# Editing a minibinder against a VOC domain-containing protein

Our target is a VOC domain-containing protein.

Target sequence: MSVTLEQIAVDCSDVLALATFWANVLETEVEAGSNEYAATVQRTAGGPAMMFLKVPEQPSGTKNRLHFDLASTDWAAEVDRLVSLGAKRHGEFTEYGVHWVTLTDPEGNVFDLAEAH

Starting binder sequence: SELLRRFRRFLERLARFIRANARELFPDLSEAEVEEHIRVIEAVAEKVRQGRYPSPLEIRKLLRIFGPAAPNPEMNRFDDELGKFIYELRKEQ

Modelled complex:
């Protein structure tokens, strides 16, 4: 048995708001038992669960050493949907045959949404 | 640390309360499911006794205990207290 990626933990300020955003993005649920200090977004077939943990420190302003790469075959509609959920657009790119938009979640965490074919 | 000792005592109180009130708290769970909740609490308490902090996965397992619980004022206080411990442990860690 190899290791599995069970969940990704994300430190944040507003646990339930951020968990709700990501649950809506990934079309899944915030797990029962979640509260304002810790919440889990249930995994989907496409990836691990996400756990959001309240911390006192503010974002440092430095670039993330890790970020998420999402993909969709319905890319343009999904960009619009993610923005309507509270993501902010920061640029659109095409390189090496890959087309994507860079976004931030409501707490400024950077992620990409790539066009899948 | 003092926070870890307080957290261990909290976990022990929670386990005792669940054992004493399991039928009322979890009418829809089997005995095995309730015992699994107790096992999770006790495993985390032992890790904390050894001076170790709970992992995010262990925190998730603890939070899951409160999802199926029937409404109960003491459980609400335990849930709130757990949330506060989670926050304080993250600050210290």
């Amino acid at each position: 048995m190899s290791v599995t990626l069970e969940q990704i933990a994300v430190d944040c300020s507003d646990v339930l708001a951020l968990a709700t955003f990501w649950a809506n993005v990934l079309e899944t649920e915030v797990e029962a038992g979640s509260n304002e200090y810790a919440a889990t977004v249930q995994r989907t077939a496409g990836g691990p669960a996400m756990m959001f943990l309240k911390v006192p420190e503010q974002p440092s302003g430095t670039k993330n050493r890790l970020h998420f790469d999402l993909a969709s075959t319905d890319w343009a509609a999904e960009v619009d949907r993610l923005v309507s959920l509270g993501a902010k657009r920061h640029g659109e790119f095409t390189e090496y045959g890959v087309h994507w938009v860079t976004l931030t979640d409501p707490e400024g965490n950077v992620f990409d949404l790539a066009e899948a074919h | 640390s003092e926070l870890l000792r307080r957290f261990r005592r909290f976990l022990e109180r929670l386990a005792r309360f669940i054992r004493a009130n399991a039928r009322e708290l979890f009418p829809d769970l089997s005995e095995a499911e309730v015992e699994e909740h107790i096992r999770v609490i006790e495993a985390v308490a032992e890790k904390v006794r050894q001076g170790r902090y709970p992992s995010p996965l262990e925190i998730r397992k603890l939070l899951r205990i409160f999802g199926p619980a029937a409404p109960n004022p003491e459980m609400n206080r335990f849930d709130d207290e757990l949330g506060k411990f989670i926050y304080e442990l993250r600050k210290e860690q």

Every structure and binding outcome here is predicted from computer models of the interface, and none is measured.

## Helix 3 and the target's strands

We begin with Arg60Tyr, and once this edit is made, predicted binding is severely undermined. In binder helix 3, Arg60 hydrogen-bonds to target Gln7, forms a salt bridge with Glu31, and lies against Thr40 and Met51. With tyrosine, the model finds no reliable placement for the binder, plausibly because a neutral ring cannot replace arginine's charge and flexible reach. The starting design remains the template, the best design so far, on which each new variant is built.

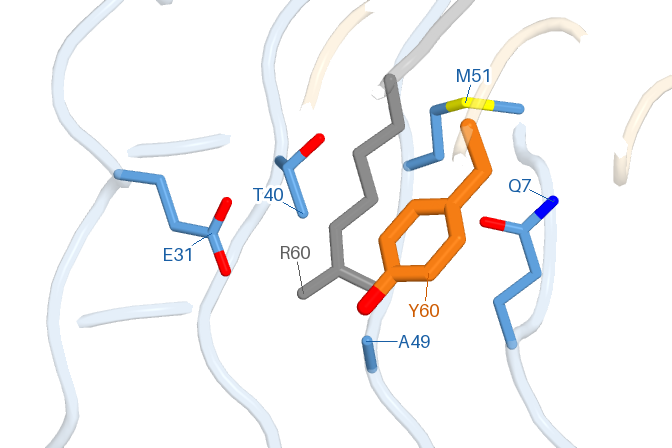
Arg60Tyr, with the old side chain in gray, the new one in orange, and target Gln7, Glu31, Thr40 and Met51 in blue. In every panel, a dashed line is a polar contact in that particular model; the text goes by what most predictions agree on, which may be fewer bonds.

Next we evaluate Pro56Glu, and the prediction is strongly unfavorable. Binder Pro56 rests on target Ala9 and Leu53, while the variant has no dependable binding mode. A charged carboxylate probably suits that nonpolar patch poorly, and proline stays.

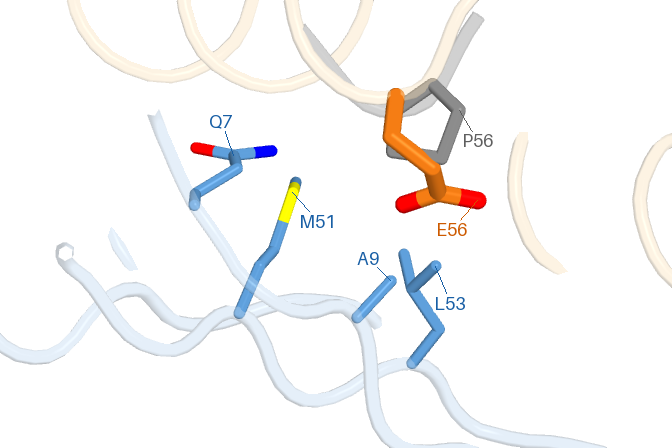
Pro56Glu laid onto the earlier design's pose, with target Ala9, Met51 and Leu53.

For Ile59Tyr, the computed effect on binding is favorable. Isoleucine sits against target Met51, whereas tyrosine only grazes it. Binder Asp79 gains a backbone hydrogen bond to target Asn35, but binder Pro56 loses its packing on target Ala9, as do binder Leu63 and Ile86 on target Ala38. The larger ring may reseat the binder, though these contacts do not clearly explain the gain. This variant becomes the template.

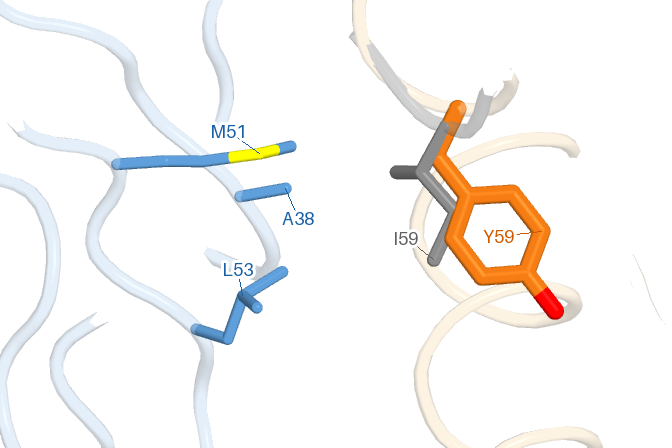
Ile59Tyr with target Ala38, Met51 and Leu53.

If you now make Pro56Ala+Gly83His, predicted binding drops sharply. In the template, binder Pro56 touches target Leu53, and binder Gly83, in helix 4, skims target Asn35 and Tyr37. The variant cannot be placed with confidence. Lost proline packing or crowding by histidine could be responsible, and we keep neither edit.

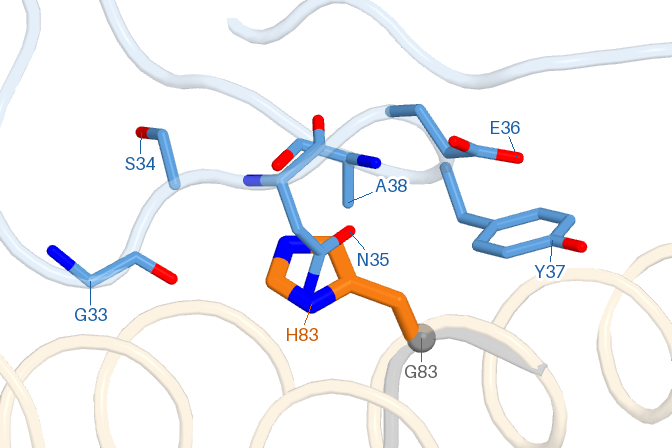
Gly83His laid onto the earlier design's pose, with target Asn35, Glu36 and Tyr37.

As for Leu63Tyr, this variant is expected to bind far more loosely. Binder Leu63 lightly contacts target Ala32, Gly33, Asn35, Ala38 and Met51, and with tyrosine no convincing complex emerges. Those light contacts may outline a space too small for a ring, and leucine stays.

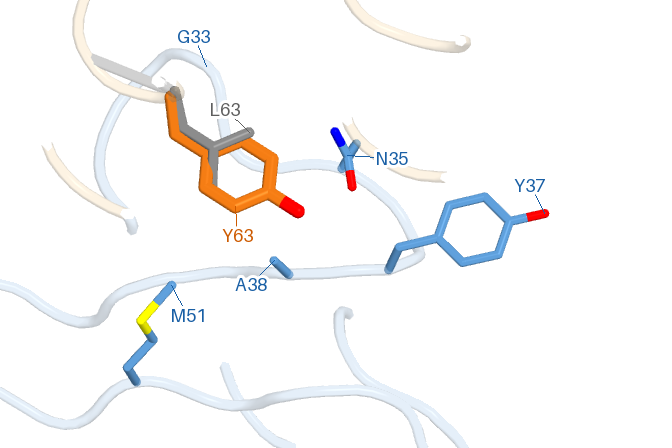
Leu63Tyr laid onto the earlier design's pose, with target Gly33, Asn35, Ala38 and Met51.

Once Tyr59Ala is made, the modelled interaction is greatly weakened. Binder Tyr59 only brushes target Met51, yet trimming it leaves the binder's placement uncertain. Since isoleucine serves here and tyrosine does better, the position seems to need bulk, perhaps to support neighboring side chains. We keep tyrosine.

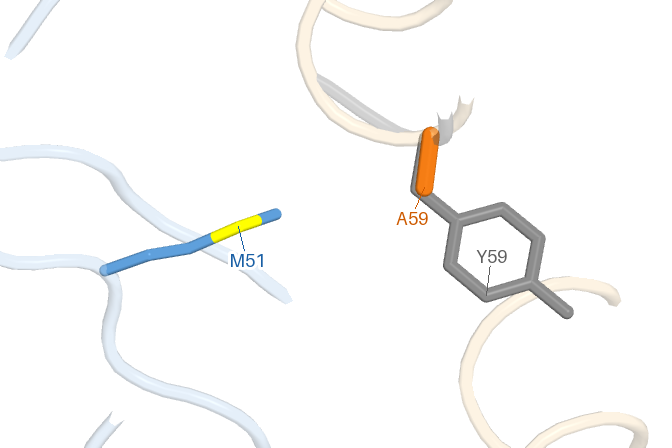
Tyr59Ala laid onto the earlier design's pose, with target Met51.

We evaluate Leu63Phe, and the computed verdict is strongly unfavorable. Leucine's light contacts with target Met51 and the stretch from Ala32 to Ala38 give way to an unreliable complex. Phenylalanine lacks tyrosine's hydroxyl, so the rigid ring they share is the likely problem. The template is unchanged.

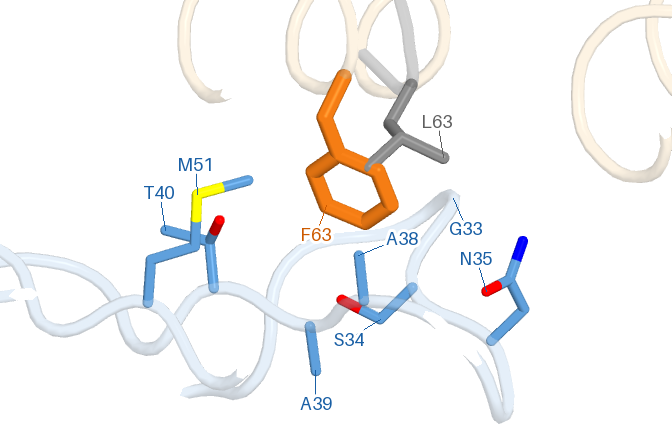
Leu63Phe with target Gly33, Asn35, Ala38 and Met51.

## Helix 3 and the scaffold around the interface

For Ala20Glu+Pro68Ala, the predicted effect is favorable. Binder position 20 is in helix 1 and position 68 in helix 3, and neither touches the target consistently before or after, so contacts offer no explanation. Proline tends to disrupt helices and surface glutamate can pair with nearby positive charges, but this variant cannot separate such effects. Both edits enter the template.

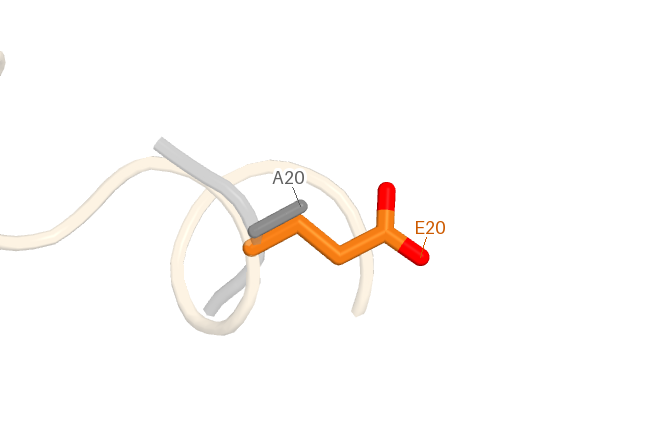
Ala20Glu, with no target residue near enough to draw.

If you make Leu57His+Leu63Gln, computed binding falls steeply. Binder Leu57 leans on target Gln7, which histidine hardly reaches. Binder Gln63 engages more closely than leucine, packing against target Gly33 and Ala38 and hydrogen-bonding to their backbones. Meanwhile, binder Ile86 regains contact with target Ala38, and binder Asp79 loses its backbone bond to target Asn35. The new bonds may not repay the cost of taking a polar group out of water, but either edit could be at fault. Both are dropped.

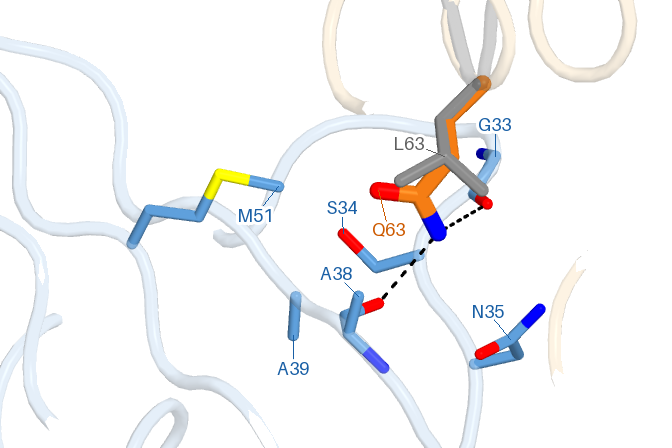
Leu63Gln with target Gly33, Asn35, Ala38 and Met51.

With Leu57Lys, the binder is predicted to hold the target far more loosely. Where leucine packs against target Gln7, lysine yields no trustworthy arrangement. This spot seems to prefer a compact nonpolar side chain to a long charged one, and leucine remains.

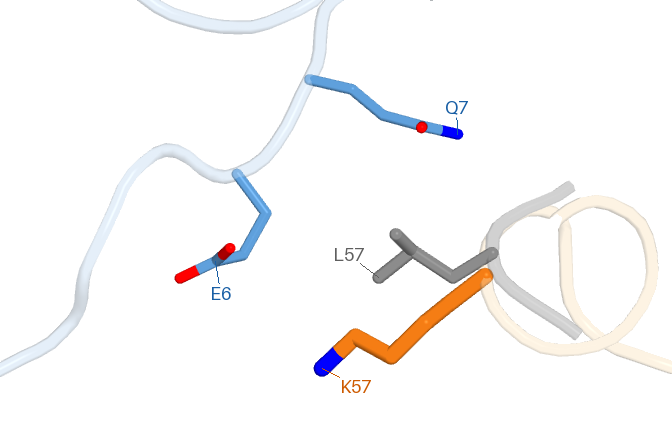
Leu57Lys laid onto the earlier design's pose, with target Glu6 and Gln7.

Once Glu20Ala is made, the predicted interaction stays about as it is in the template. Neither residue has a lasting target contact. This reversal leaves Pro68Ala in place, which points to that edit as the source of the pair's gain, possibly through a steadier helix 3. The template keeps Glu20.

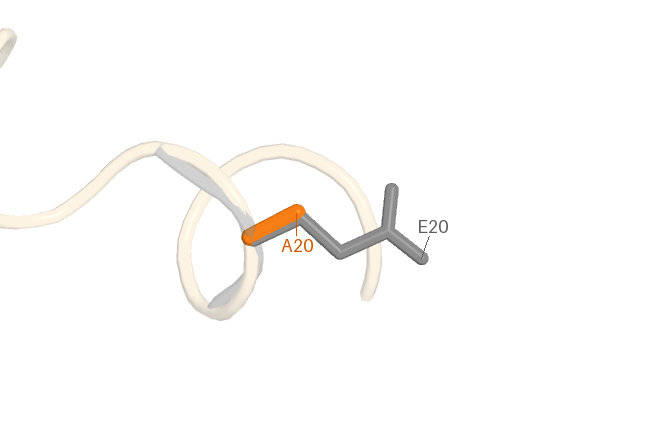
Glu20Ala, with no target residue close enough to show.

## The salt bridges and their neighbors

We evaluate Arg64Tyr+Tyr87Gln, and the prediction is heavily unfavorable. Binder Arg64 lies along target Glu31 and forms a salt bridge with it, while binder Tyr87 spreads over the target's Tyr37, Lys54, Val55 and Pro56. The variant gives up both a charge pair and a broad packing surface, and has no well-defined placement. We cannot apportion the loss, and neither edit is kept.

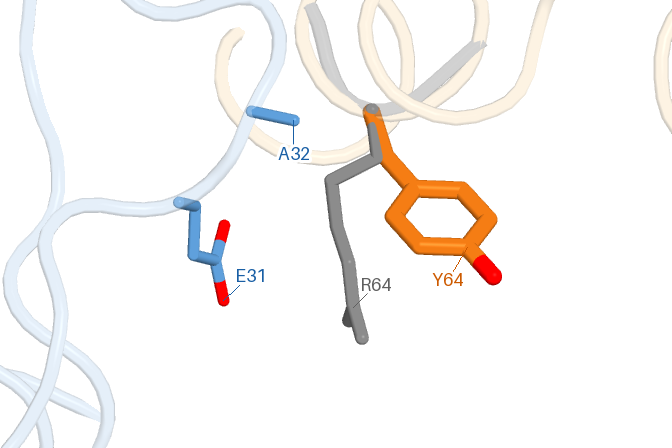
Arg64Tyr laid onto the earlier design's pose, with target Glu31 and Ala32.

For Tyr59Ser+Arg64Lys, the modelled effect is a large loss of binding. In the template, these positions graze target Met51 and pair with target Glu31, respectively, but the variant does not dock reliably. Serine removes bulk much as alanine does, which might suffice, so we cannot tell whether lysine could stand in for arginine. The template stands.

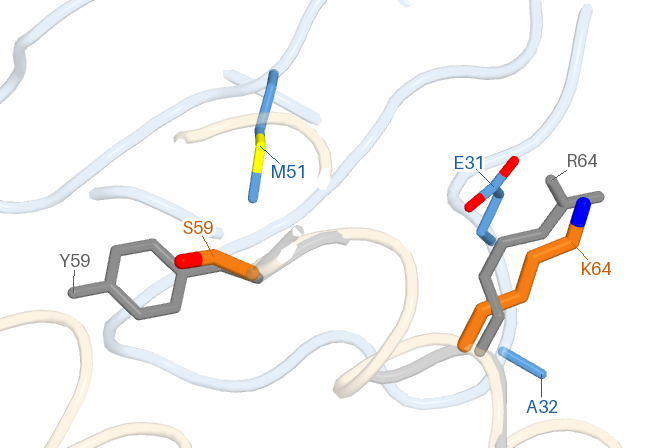
Tyr59Ser+Arg64Lys laid onto the earlier design's pose, with target Glu31, Ala32 and Met51.

If you make Arg90Trp in helix 4, predicted binding goes far down. Tryptophan keeps arginine's contact with target Leu53 but forfeits the salt bridge to target Asp11. Binder Tyr59 settles against target Ala38 and Met51, while binder Asp79 loses its backbone bond to target Asn35. Extra packing apparently cannot replace these polar interactions, and arginine stays.

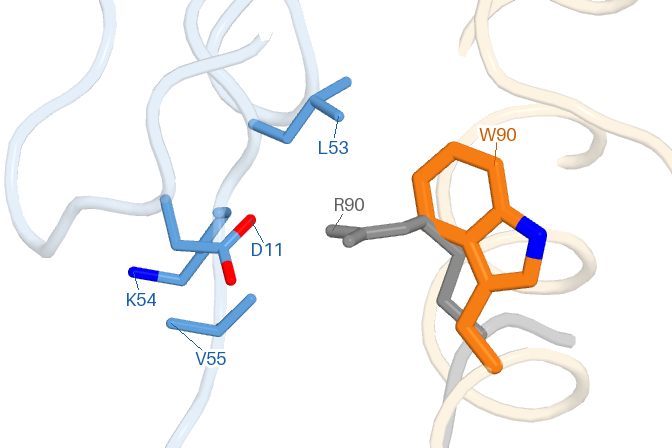
Arg90Trp with target Asp11, Leu53, Lys54 and Val55.

## Helix 4 and the loop around target Asn35

Turning to Lys84Arg, we expect from the model about the same binding as the template. Both side chains lie against target Tyr37, and being long and positively charged, they probably do the same job. Lysine is retained.

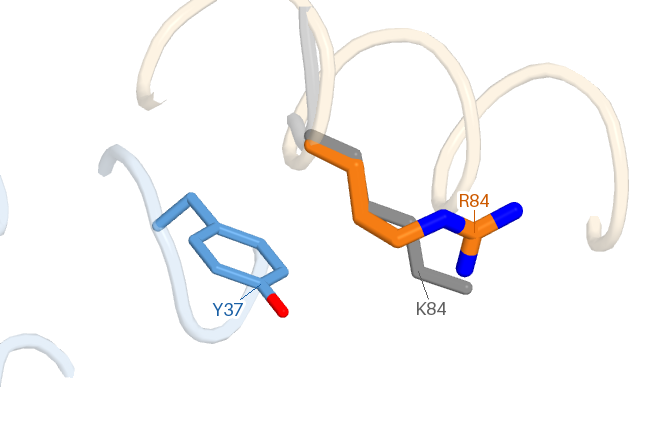
Lys84Arg with target Tyr37.

Once Asp79Asn is made, the predicted interaction is strengthened. Binder Asn79 preserves aspartate's hydrogen bonding to target Asn35, including the backbone bond, and adds a hydrogen bond to the backbone of target Gly33. Asparagine has nearly the same shape, but its amide can donate hydrogen bonds where a carboxylate only accepts them. That likely suits the loop's exposed backbone, and the edit joins the template.

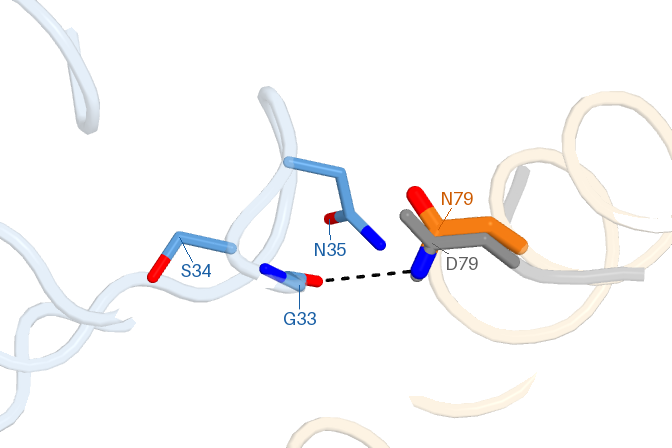
Asp79Asn with target Gly33, Ser34 and Asn35.

## The center and edges of the interface

We evaluate Arg60Val, and the computed call is strongly unfavorable. Valine still touches target Met51, but loses arginine's links to target Gln7, Glu31 and Thr40. Binder Leu57 picks up target Glu6, yet binder Pro56 and Arg64 lose their packing on target Leu53 and Glu31, respectively, and binder Asn79 loses a hydrogen bond to target Asn35. Together with the tyrosine result, this suggests that arginine's length and charge help seat the whole interface. Arg60 stays.

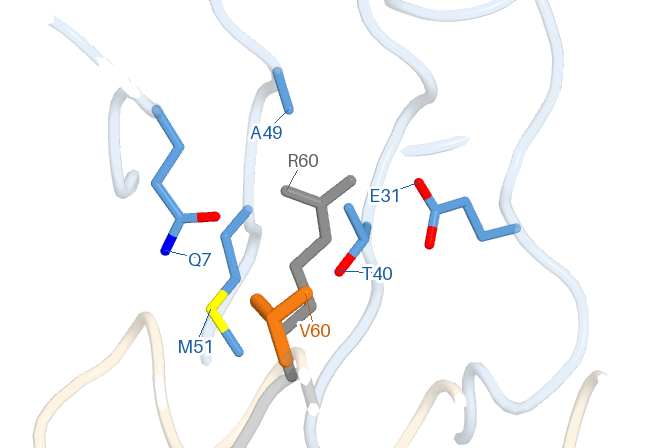
Arg60Val with target Gln7, Glu31, Thr40 and Met51.

For Tyr87Leu, the predicted effect is neutral. Leucine keeps contact with target Tyr37 and Lys54 but no longer reaches the target's Val55 and Pro56, while binder Asn79 gains packing against target Asn35. The ring's extra reach appears dispensable, or else is compensated. The template keeps tyrosine.

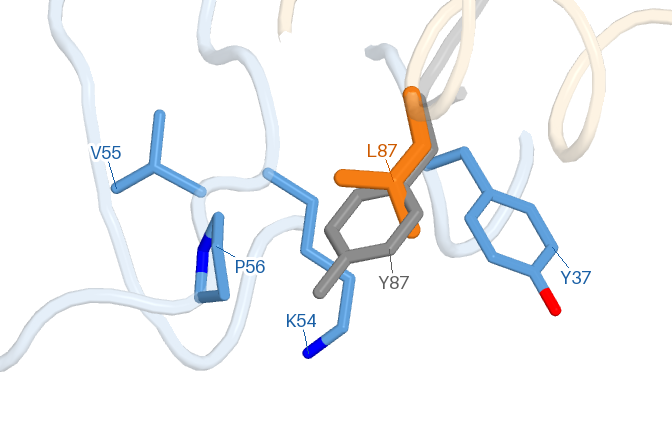
Tyr87Leu with target Tyr37, Lys54, Val55 and Pro56.

If you make Pro73Ala, computed binding stays about level. This binder position in helix 4 has no persistent target contact with either residue. Removing a proline evidently does not always help, and the edit is not carried forward.

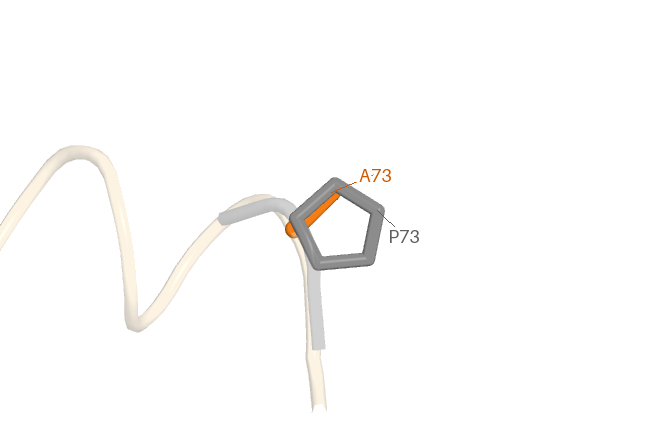
Pro73Ala, with no target residue near enough to draw.

## The interface as a whole

The best design carries Ala20Glu+Ile59Tyr+Pro68Ala+Asp79Asn. It is predicted to bind far better than the starting design, and its interface is modelled with confidence.

Final binder sequence: SELLRRFRRFLERLARFIRENARELFPDLSEAEVEEHIRVIEAVAEKVRQGRYPSPLEYRKLLRIFGAAAPNPEMNRFNDELGKFIYELRKEQ

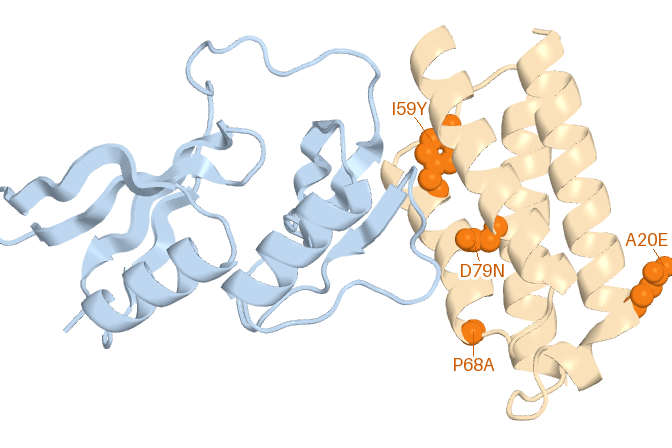
The final complex, with the target in pale blue, the binder in pale orange, and side chains that differ from the start as orange spheres.

So what does this target want? The predictions favor arginine at binder position 60, reaching target Gln7 and Glu31, and at position 90, pairing with target Asp11. Binder Arg64 also pairs with target Glu31, though no variant changes it alone. Along binder helix 3, they favor nonpolar Pro56 and Leu57, a bulky residue at 59 with tyrosine the best tried, leucine at 63, and apparently alanine over proline at 68.

On binder helix 4, they favor asparagine at 79 for hydrogen bonding to target Gly33 and Asn35. There is more freedom beside target Tyr37, where lysine or arginine serves at binder position 84, and tyrosine or leucine at 87.

The predictions argue against trading the binder's Arg60 or Arg90 for hydrophobic or aromatic side chains, placing glutamate at 56 or lysine at 57, shrinking 59, or putting an aromatic ring at 63.